# Designing a minibinder for a Bacteroidales sensor of ECF-type sigma factor

A tryptophan on one helix marks this binding site, amid lysines, arginines and hydrophobic side chains. The target is a sensor of ECF-type sigma factor from Bacteroidales, possibly just one domain of it, and the binder is a helical protein of 77 residues. All structures and shifts in binding described here are computed, and none is confirmed by experiment.

Target sequence: MKKLFSIMILLTCFCTYMHAQKNKLSKEEFRARQEAFITENARLTPQEAKEFFPLYFELQDKKSKYNREAWQEIRKGKQPNVSEEEYNRIVEDVIQTRITIDQLDLEYVRKYKKFLSSKKIYDIQRAEMKFHRHLLRPEREKKSKK

Starting binder: QSEALDYLEYKFEEMEEYLEEMGISERSVRKFRRTYERLRKMVEEQEGASEETMWFLVEEAIDILGEAMLEALLADQ

Predicted structure:
């Protein structure tokens, strides 16, 4: 009785732990799936992928930093007793952050052009949108598709 | 629970309010809300992830949500 109960507890804990690890979609796993999908759908060569994805993920990290800054500014405006001068700064800084992010997108497109045609960059952008739609599909539909 | 999940909810509420102000049908707003719920669940399944990973996933979810909002604006007028 005690041995069976103890074994069942250990098996349950192990299964819960393994399930959590399997279901964890880390930043690295998400990026690996995104890389594979874009490579296939934009028909990137191994050399193109090797040069493209480090820049692509570097851009994502930079945009994340600016989005966090914008969020912190928005939160400041939700506090009590915010001055008119502070509101003025917050309103402009959030918009400036959006401009900065769009400028980063353009800057990186220019970096990609050093080794990719504009047609290939367009195909990558289409593959990105396809990837997002693929993520939203119910799992059953994904399996039934041929 | 995390600040990144709070940000995701904030962006969703902002987008939902915008869709309602534009007169988008209740059916399309409900479809948009279901998309948000699916994305939120996917992010929540990453419990135990670092703050950096959670923020990254939320930002990807917001991008997808923005595409869903555009679909609602275009498809169902």
């Amino acid at each position: 009785m005690k041995k069976l109960f103890s074994i069942m507890i250990l098996l349950t804990c192990f299964c819960t732990y393994m399930h959590a690890q399997k279901n964890k979609l880390s930043k690295e796993e998400f990026r690996a799936r995104q890389e594979a999908f874009i490579t296939e759908n934009a028909r990137l060569t191994p050399q193109e992928a090797k040069e493209f994805f480090p820049l692509y993920f570097e851009l994502q990290d930079k945009k994340s930093k600016y989005n966090r800054e914008a969020w912190q500014e928005i939160r400041k405006g939700k506090q009590p007793n915010v001055s008119e001068e502070e509101y003025n700064r917050i309103v402009e800084d959030v918009i400036q952050t959006r401009i900065t992010i769009d400028q980063l997108d353009l800057e990186y497109v220019r970096k990609y052009k050093k080794f990719l045609s504009s047609k290939k960059i367009y195909d990558i952008q289409r593959a990105e949108m396809k990837f997002h739609r693929h993520l939203l599909r119910p799992e059953r539909e994904k399996k039934s598709k041929k | 629970q995390s600040e990144a999940l709070d940000y995701l909810e904030y962006k969703f509420e902002e987008m939902e309010e915008y869709l309602e102000e534009m007169g988008i049908s209740e059916r399309s707003v409900r479809k948009f809300r279901r998309t948000y719920e699916r994305l939120r669940k996917m992010v929540e399944e990453q419990e135990g992830a670092s703050e950096e990973t959670m923020w990254f996933l939320v930002e990807e979810a917001i991008d997808i949500l923005g595409e869903a909002m555009l679909e609602a604006l275009l498809a169902d007028q």

Binder helix 1 lies against target W71, helix 2 meets target L136, and helix 3 runs from target K27 to R133. Each variant makes one change to the current lead, initially the starting binder, and is compared with it.

## 1. D6E

Under D6E, the predicted affinity does not move. Aspartate in binder helix 1 only grazes target W71, and so does glutamate, whose extra length finds no charged partner. The change is not kept.

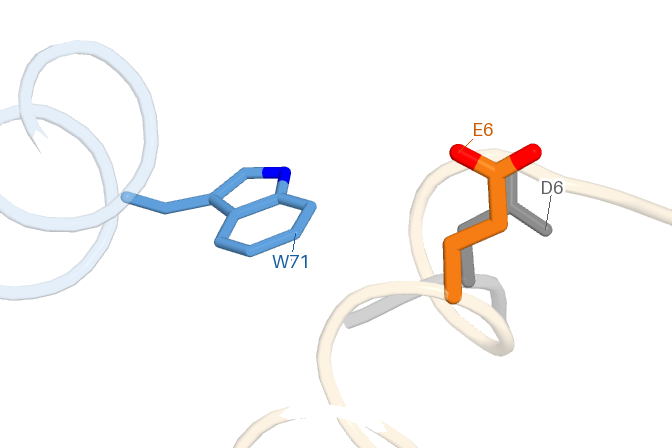
D6E near target W71, with the old side chain gray, the new one orange and target residues blue. In every panel, a dashed line is a polar contact in that particular model; the text goes by what most predictions agree on, which may be fewer bonds.

## 2. F56Y

Summary for F56Y: a neutral change in predicted binding. This helix 3 ring rests against target K27, F30 and R31. Tyrosine preserves those contacts and adds hydrogen bonds to target Q34 and Q60, which may only repay the cost of taking its hydroxyl out of water. Phenylalanine stays.

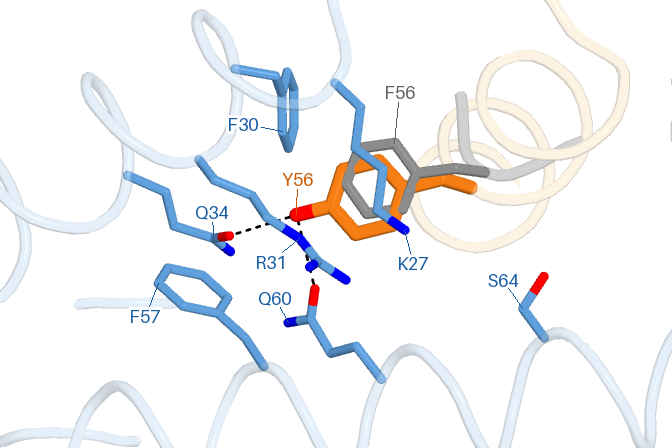
F56Y with target K27, F30, R31, Q34, F57, Q60 and S64.

## 3. L57Q

With L57Q, the binder is expected to hold the target just as before. The helix 3 leucine has no persistent contact with the target. Glutamine forms a hydrogen bond to the backbone of target L25, in a loop, but this apparently adds little. The current lead stands.

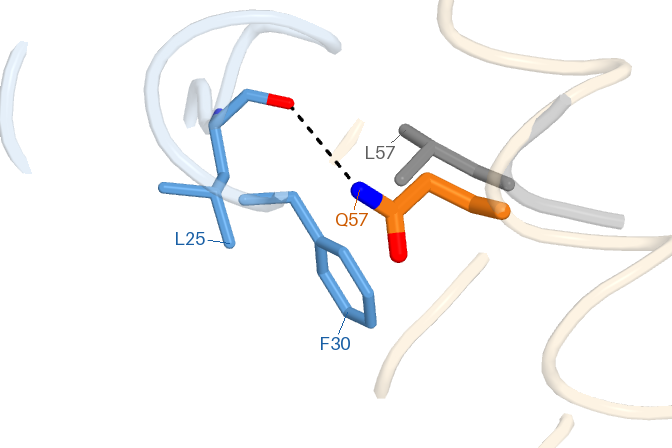
L57Q with target L25 and F30.

## 4. T53L

Under T53L, the computed affinity holds steady. Threonine in helix 3 just brushes target K27, whereas leucine lies against both S26 and K27. The added contact with these polar residues brings no evident benefit, and threonine remains.

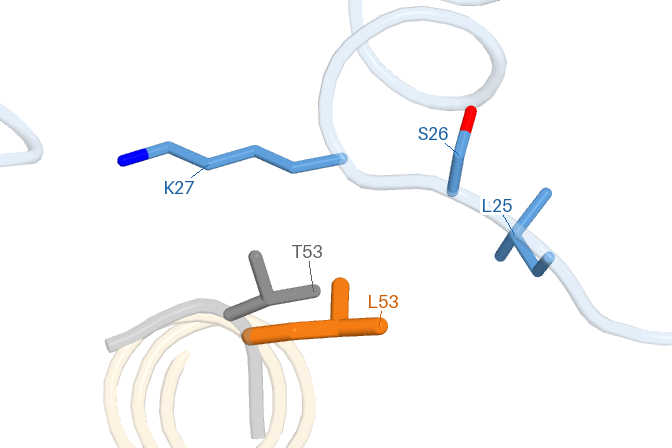
T53L with target L25, S26 and K27.

## 5. L57M

Summary for L57M: no real difference in modelled binding. Methionine is longer and more flexible than leucine, yet it too fails to settle against the target. It is not adopted.

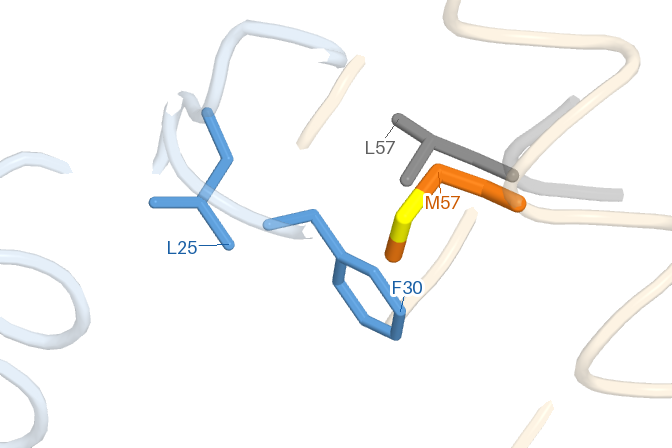
L57M with target L25 and F30.

## 6. W55D

With W55D, the binder is predicted to grip the target less avidly. The helix 3 tryptophan lies against target R68 and W71, and with aspartate the complex cannot be modelled reliably. A small acid probably cannot replace the broad ring surface, even beside an arginine. Tryptophan stays.

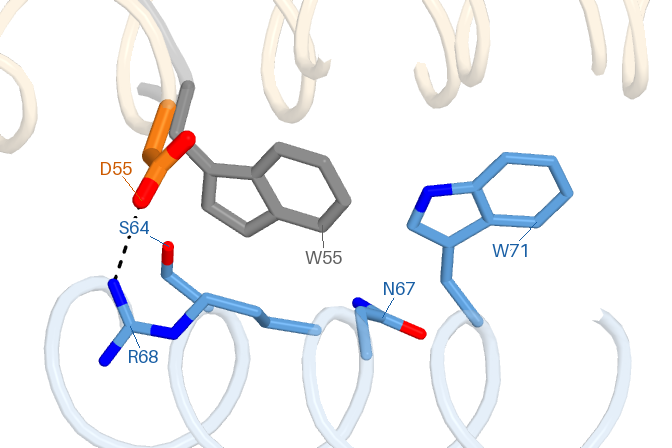
W55D with target S64, N67, R68 and W71.

## 7. L57S

Under L57S, the predicted affinity stays level. Neither leucine nor the smaller, polar serine engages the target consistently, suggesting that leucine contributes little to the interface. The current lead is unchanged.

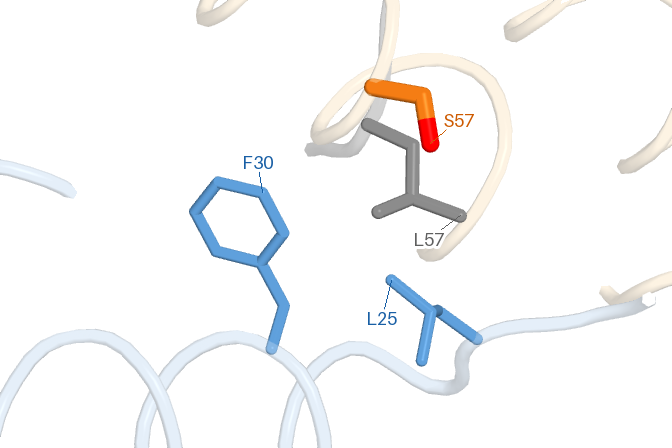
L57S with target L25 and F30.

## 8. E67R

Summary for E67R: a predicted setback. The helix 3 glutamate touches target H132 and hydrogen-bonds to it. The arginine variant has no trustworthy placement on the target, so any explanation is tentative, but it removes a hydrogen-bond acceptor and brings positive charge toward a helix bearing target R133. Glutamate is retained.

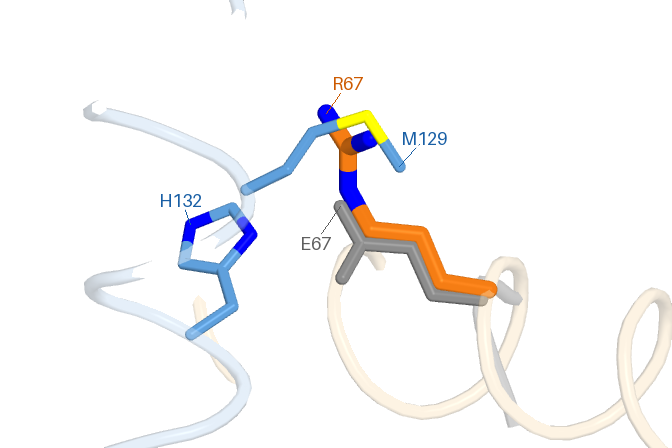
E67R with target M129 and H132, the variant overlaid on the earlier design's pose.

## 9. E60Q

With E60Q, the modelled binder holds the target more avidly. Binder residue 60, in helix 3, leans on target F30 before and after, and glutamine adds a hydrogen bond to target Q34. Elsewhere, binder D6, Y7 and E51 gain contacts with target W71, N67 and R68, respectively.

A neutral amide plausibly sits more comfortably against an aromatic ring than a carboxylate, which is costly to shield from water. This variant becomes the current lead.

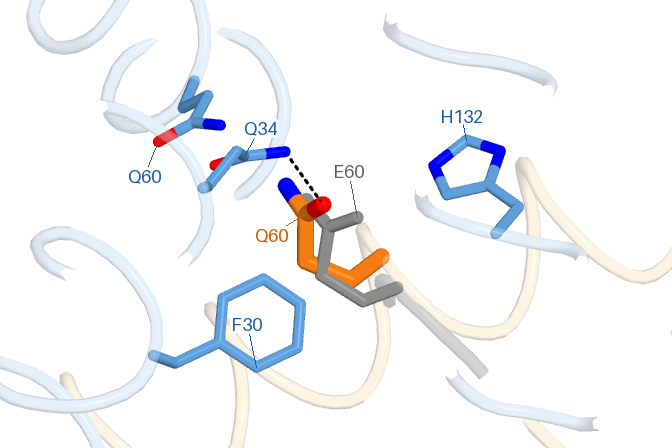
E60Q with target F30, Q34, Q60 and H132.

## 10. D6W

Under D6W, the predicted affinity moves downward. In the current lead, binder D6 rests against target W71, but tryptophan only skims it. Binder E3 and Y7 lose contacts with target R75 and N67, while binder Q46 gains some at target K24 and L25. The bulky ring may nudge helix 1 out of position, and it is not kept.

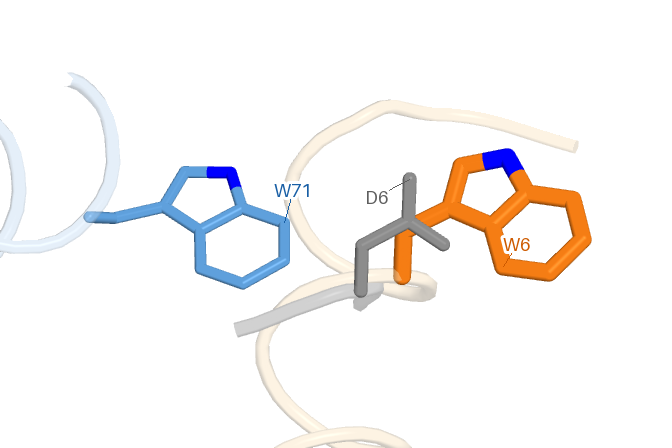
D6W beside target W71.

## 11. L57W

Summary for L57W: an improvement in computed binding. Leucine makes only glancing contact with target F30, whereas tryptophan spreads across L25, S26, K27 and F30. The gain comes despite binder E52 losing its salt bridge to target K27.

The large, flat ring seems to cover a surface that leucine, glutamine, methionine and serine cannot. L57W joins E60Q in the current lead.

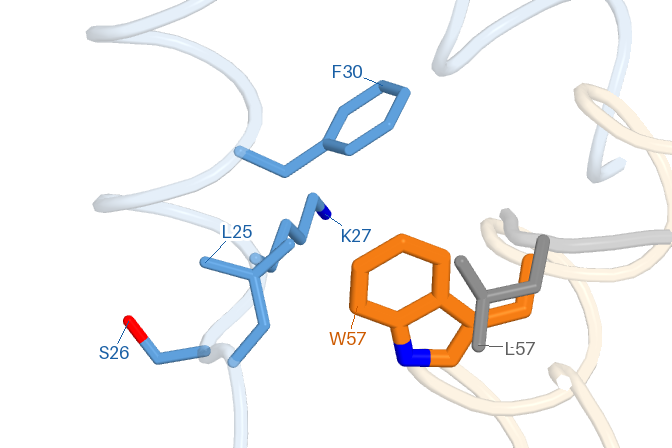
L57W with target L25, S26, K27 and F30.

## 12. Q60N

With Q60N, the binder may well attach less avidly, according to the prediction. Both amides touch target F30, and the earlier hydrogen bond to Q34 is seen with neither. Binder W57 loses contact with target S26, while binder E71 gains a salt bridge to target R133. The shorter side chain may fit less well, and asparagine also suits helices less than glutamine does. Glutamine stays.

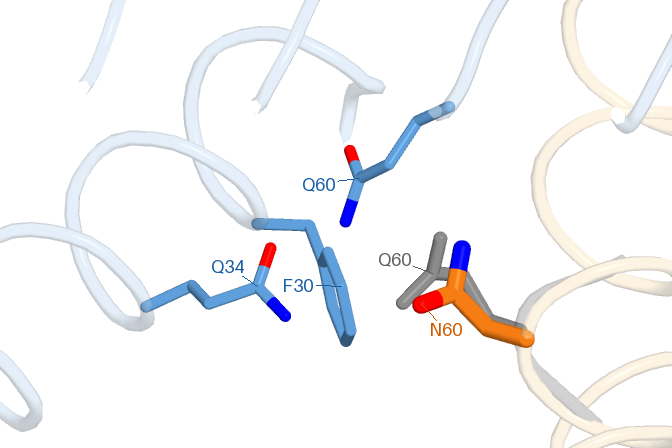
Q60N with target F30, Q34 and Q60.

## 13. D6V

Under D6V, the modelled affinity is essentially unchanged. Valine rests against target W71 as aspartate does, so this contact appears not to need a charge, nor to profit from a small hydrophobic group. The change is set aside.

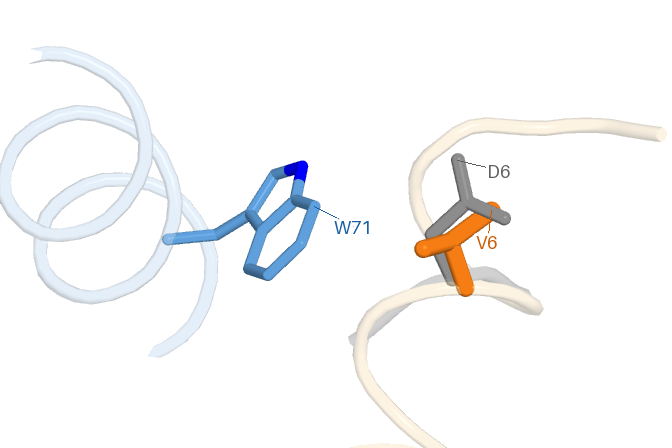
D6V beside target W71.

## 14. E59S

Summary for E59S: a predicted improvement. The helix 3 glutamate lies against target K63 and S64, forming a salt bridge with K63. Serine gives up K63, stays against S64 and hydrogen-bonds to target S64 and N67. Binder F56 and M42 gain contacts with target Q60 and L135, respectively, while binder Y7 loses its hydrogen bond to target N67.

A short polar side chain may let the helices sit closer, outweighing the lost salt bridge. E59S enters the current lead alongside E60Q and L57W.

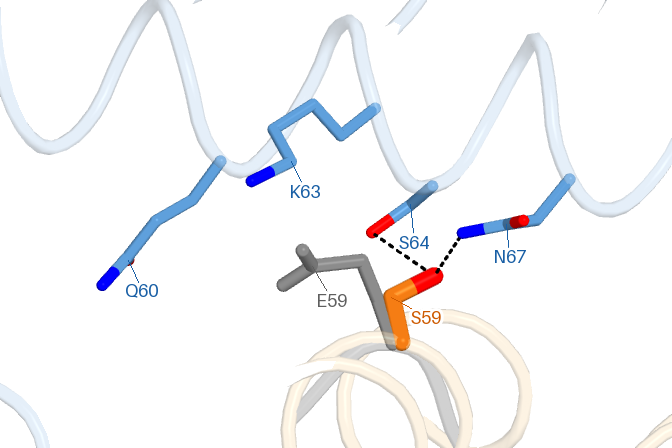
E59S with target Q60, K63, S64 and N67.

## 15. T53F

With T53F, the binder is expected to hold on less tightly. Where threonine just reaches target K27, phenylalanine covers L25, S26 and K27, but binder W57 loses its contacts with S26 and K27. The rings, one helical turn apart, seem to compete for the same surface. Threonine remains.

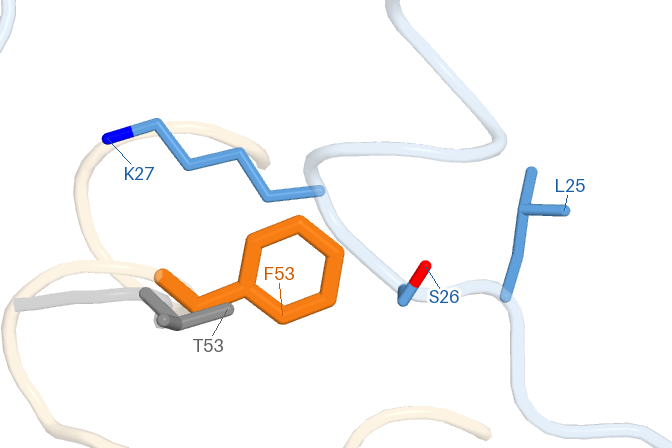
T53F with target L25, S26 and K27.

## 16. K31E

Under K31E, the computed affinity shows no real shift. Neither lysine nor glutamate at this position in binder helix 2 makes lasting contact with the target, which likely explains why reversing the charge matters so little. The current lead stands.

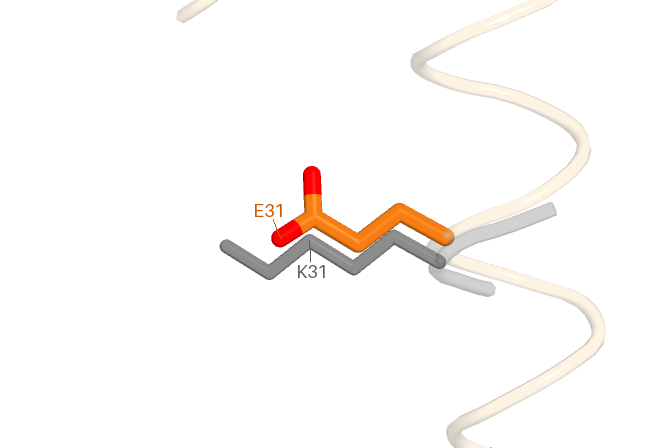
K31E, with no target residue close enough to be drawn.

## 17. S59L

Summary for S59L: a large setback in predicted binding. Leucine presses against target Q60, K63 and S64 but cannot make serine's hydrogen bonds to S64 and N67. Binder D63 loses its salt bridge to target K63, and the contacts of binder F56 with target Q60 and binder M42 with target L135 disappear.

Hydrogen bonds gained by binder Y7 and Q46 do not compensate. A branched hydrophobic group probably crowds this polar spot while satisfying none of its partners. Serine stays.

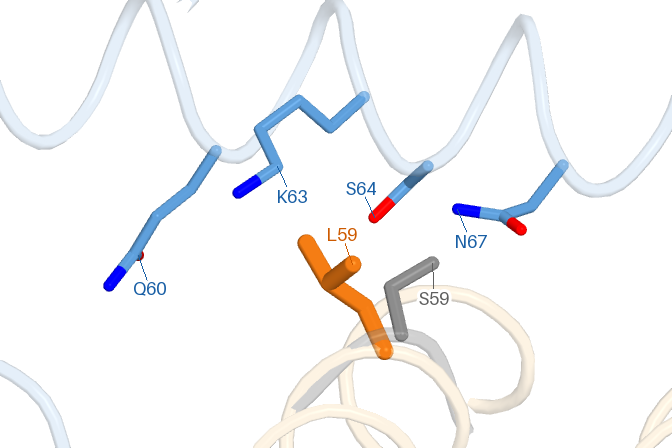
S59L with target Q60, K63, S64 and N67.

## The best design

The best design carries L57W, E59S and E60Q, all in helix 3. It is predicted to bind far better than the starting binder, and its interface is modelled with confidence.

Final sequence: QSEALDYLEYKFEEMEEYLEEMGISERSVRKFRRTYERLRKMVEEQEGASEETMWFWVSQAIDILGEAMLEALLADQ

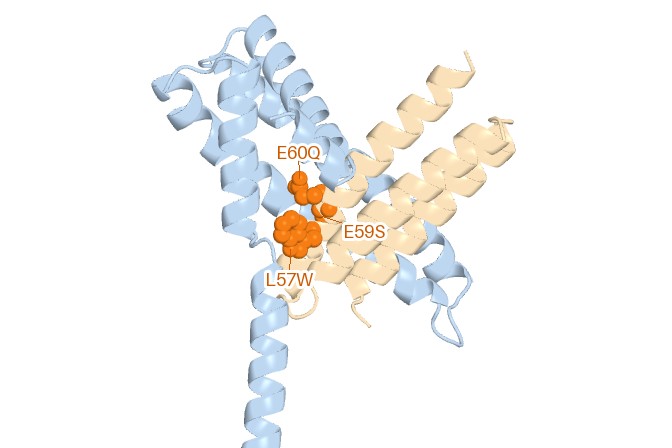
The final complex, with the target pale blue, the binder pale orange and the side chains that differ from the start as orange spheres.

## What this target wants from a binder

The predictions favor aromatic side chains along binder helix 3: W55 against target N67, R68 and W71, phenylalanine or tyrosine at 56 against target K27, F30 and R31, and W57 across target L25, S26, K27 and F30. They also favor a small hydrogen-bonding serine at binder 59, facing target S64 and N67, a neutral glutamine at 60 against target F30, and glutamate at 67 for target H132.

Other contacts appear in the final model but are untested by substitution. Binder Y7 and Y10 lie against target W71 and I74, and binder T35, R38, L39, M42 and I64 gather around target L135 and L136. Binder E3, E14, E51, D63 and E71 form salt bridges with target R75, R98, R68, K63 and R133, respectively.

On the binder, the predictions argue most strongly against leucine at 59. They also disfavor aspartate at 55, arginine at 67, glutamate or asparagine at 60, tryptophan at 6, and phenylalanine at 53 when W57 is present. Added contact alone is a poor guide, since a larger side chain can cost its neighbors their hold on the target.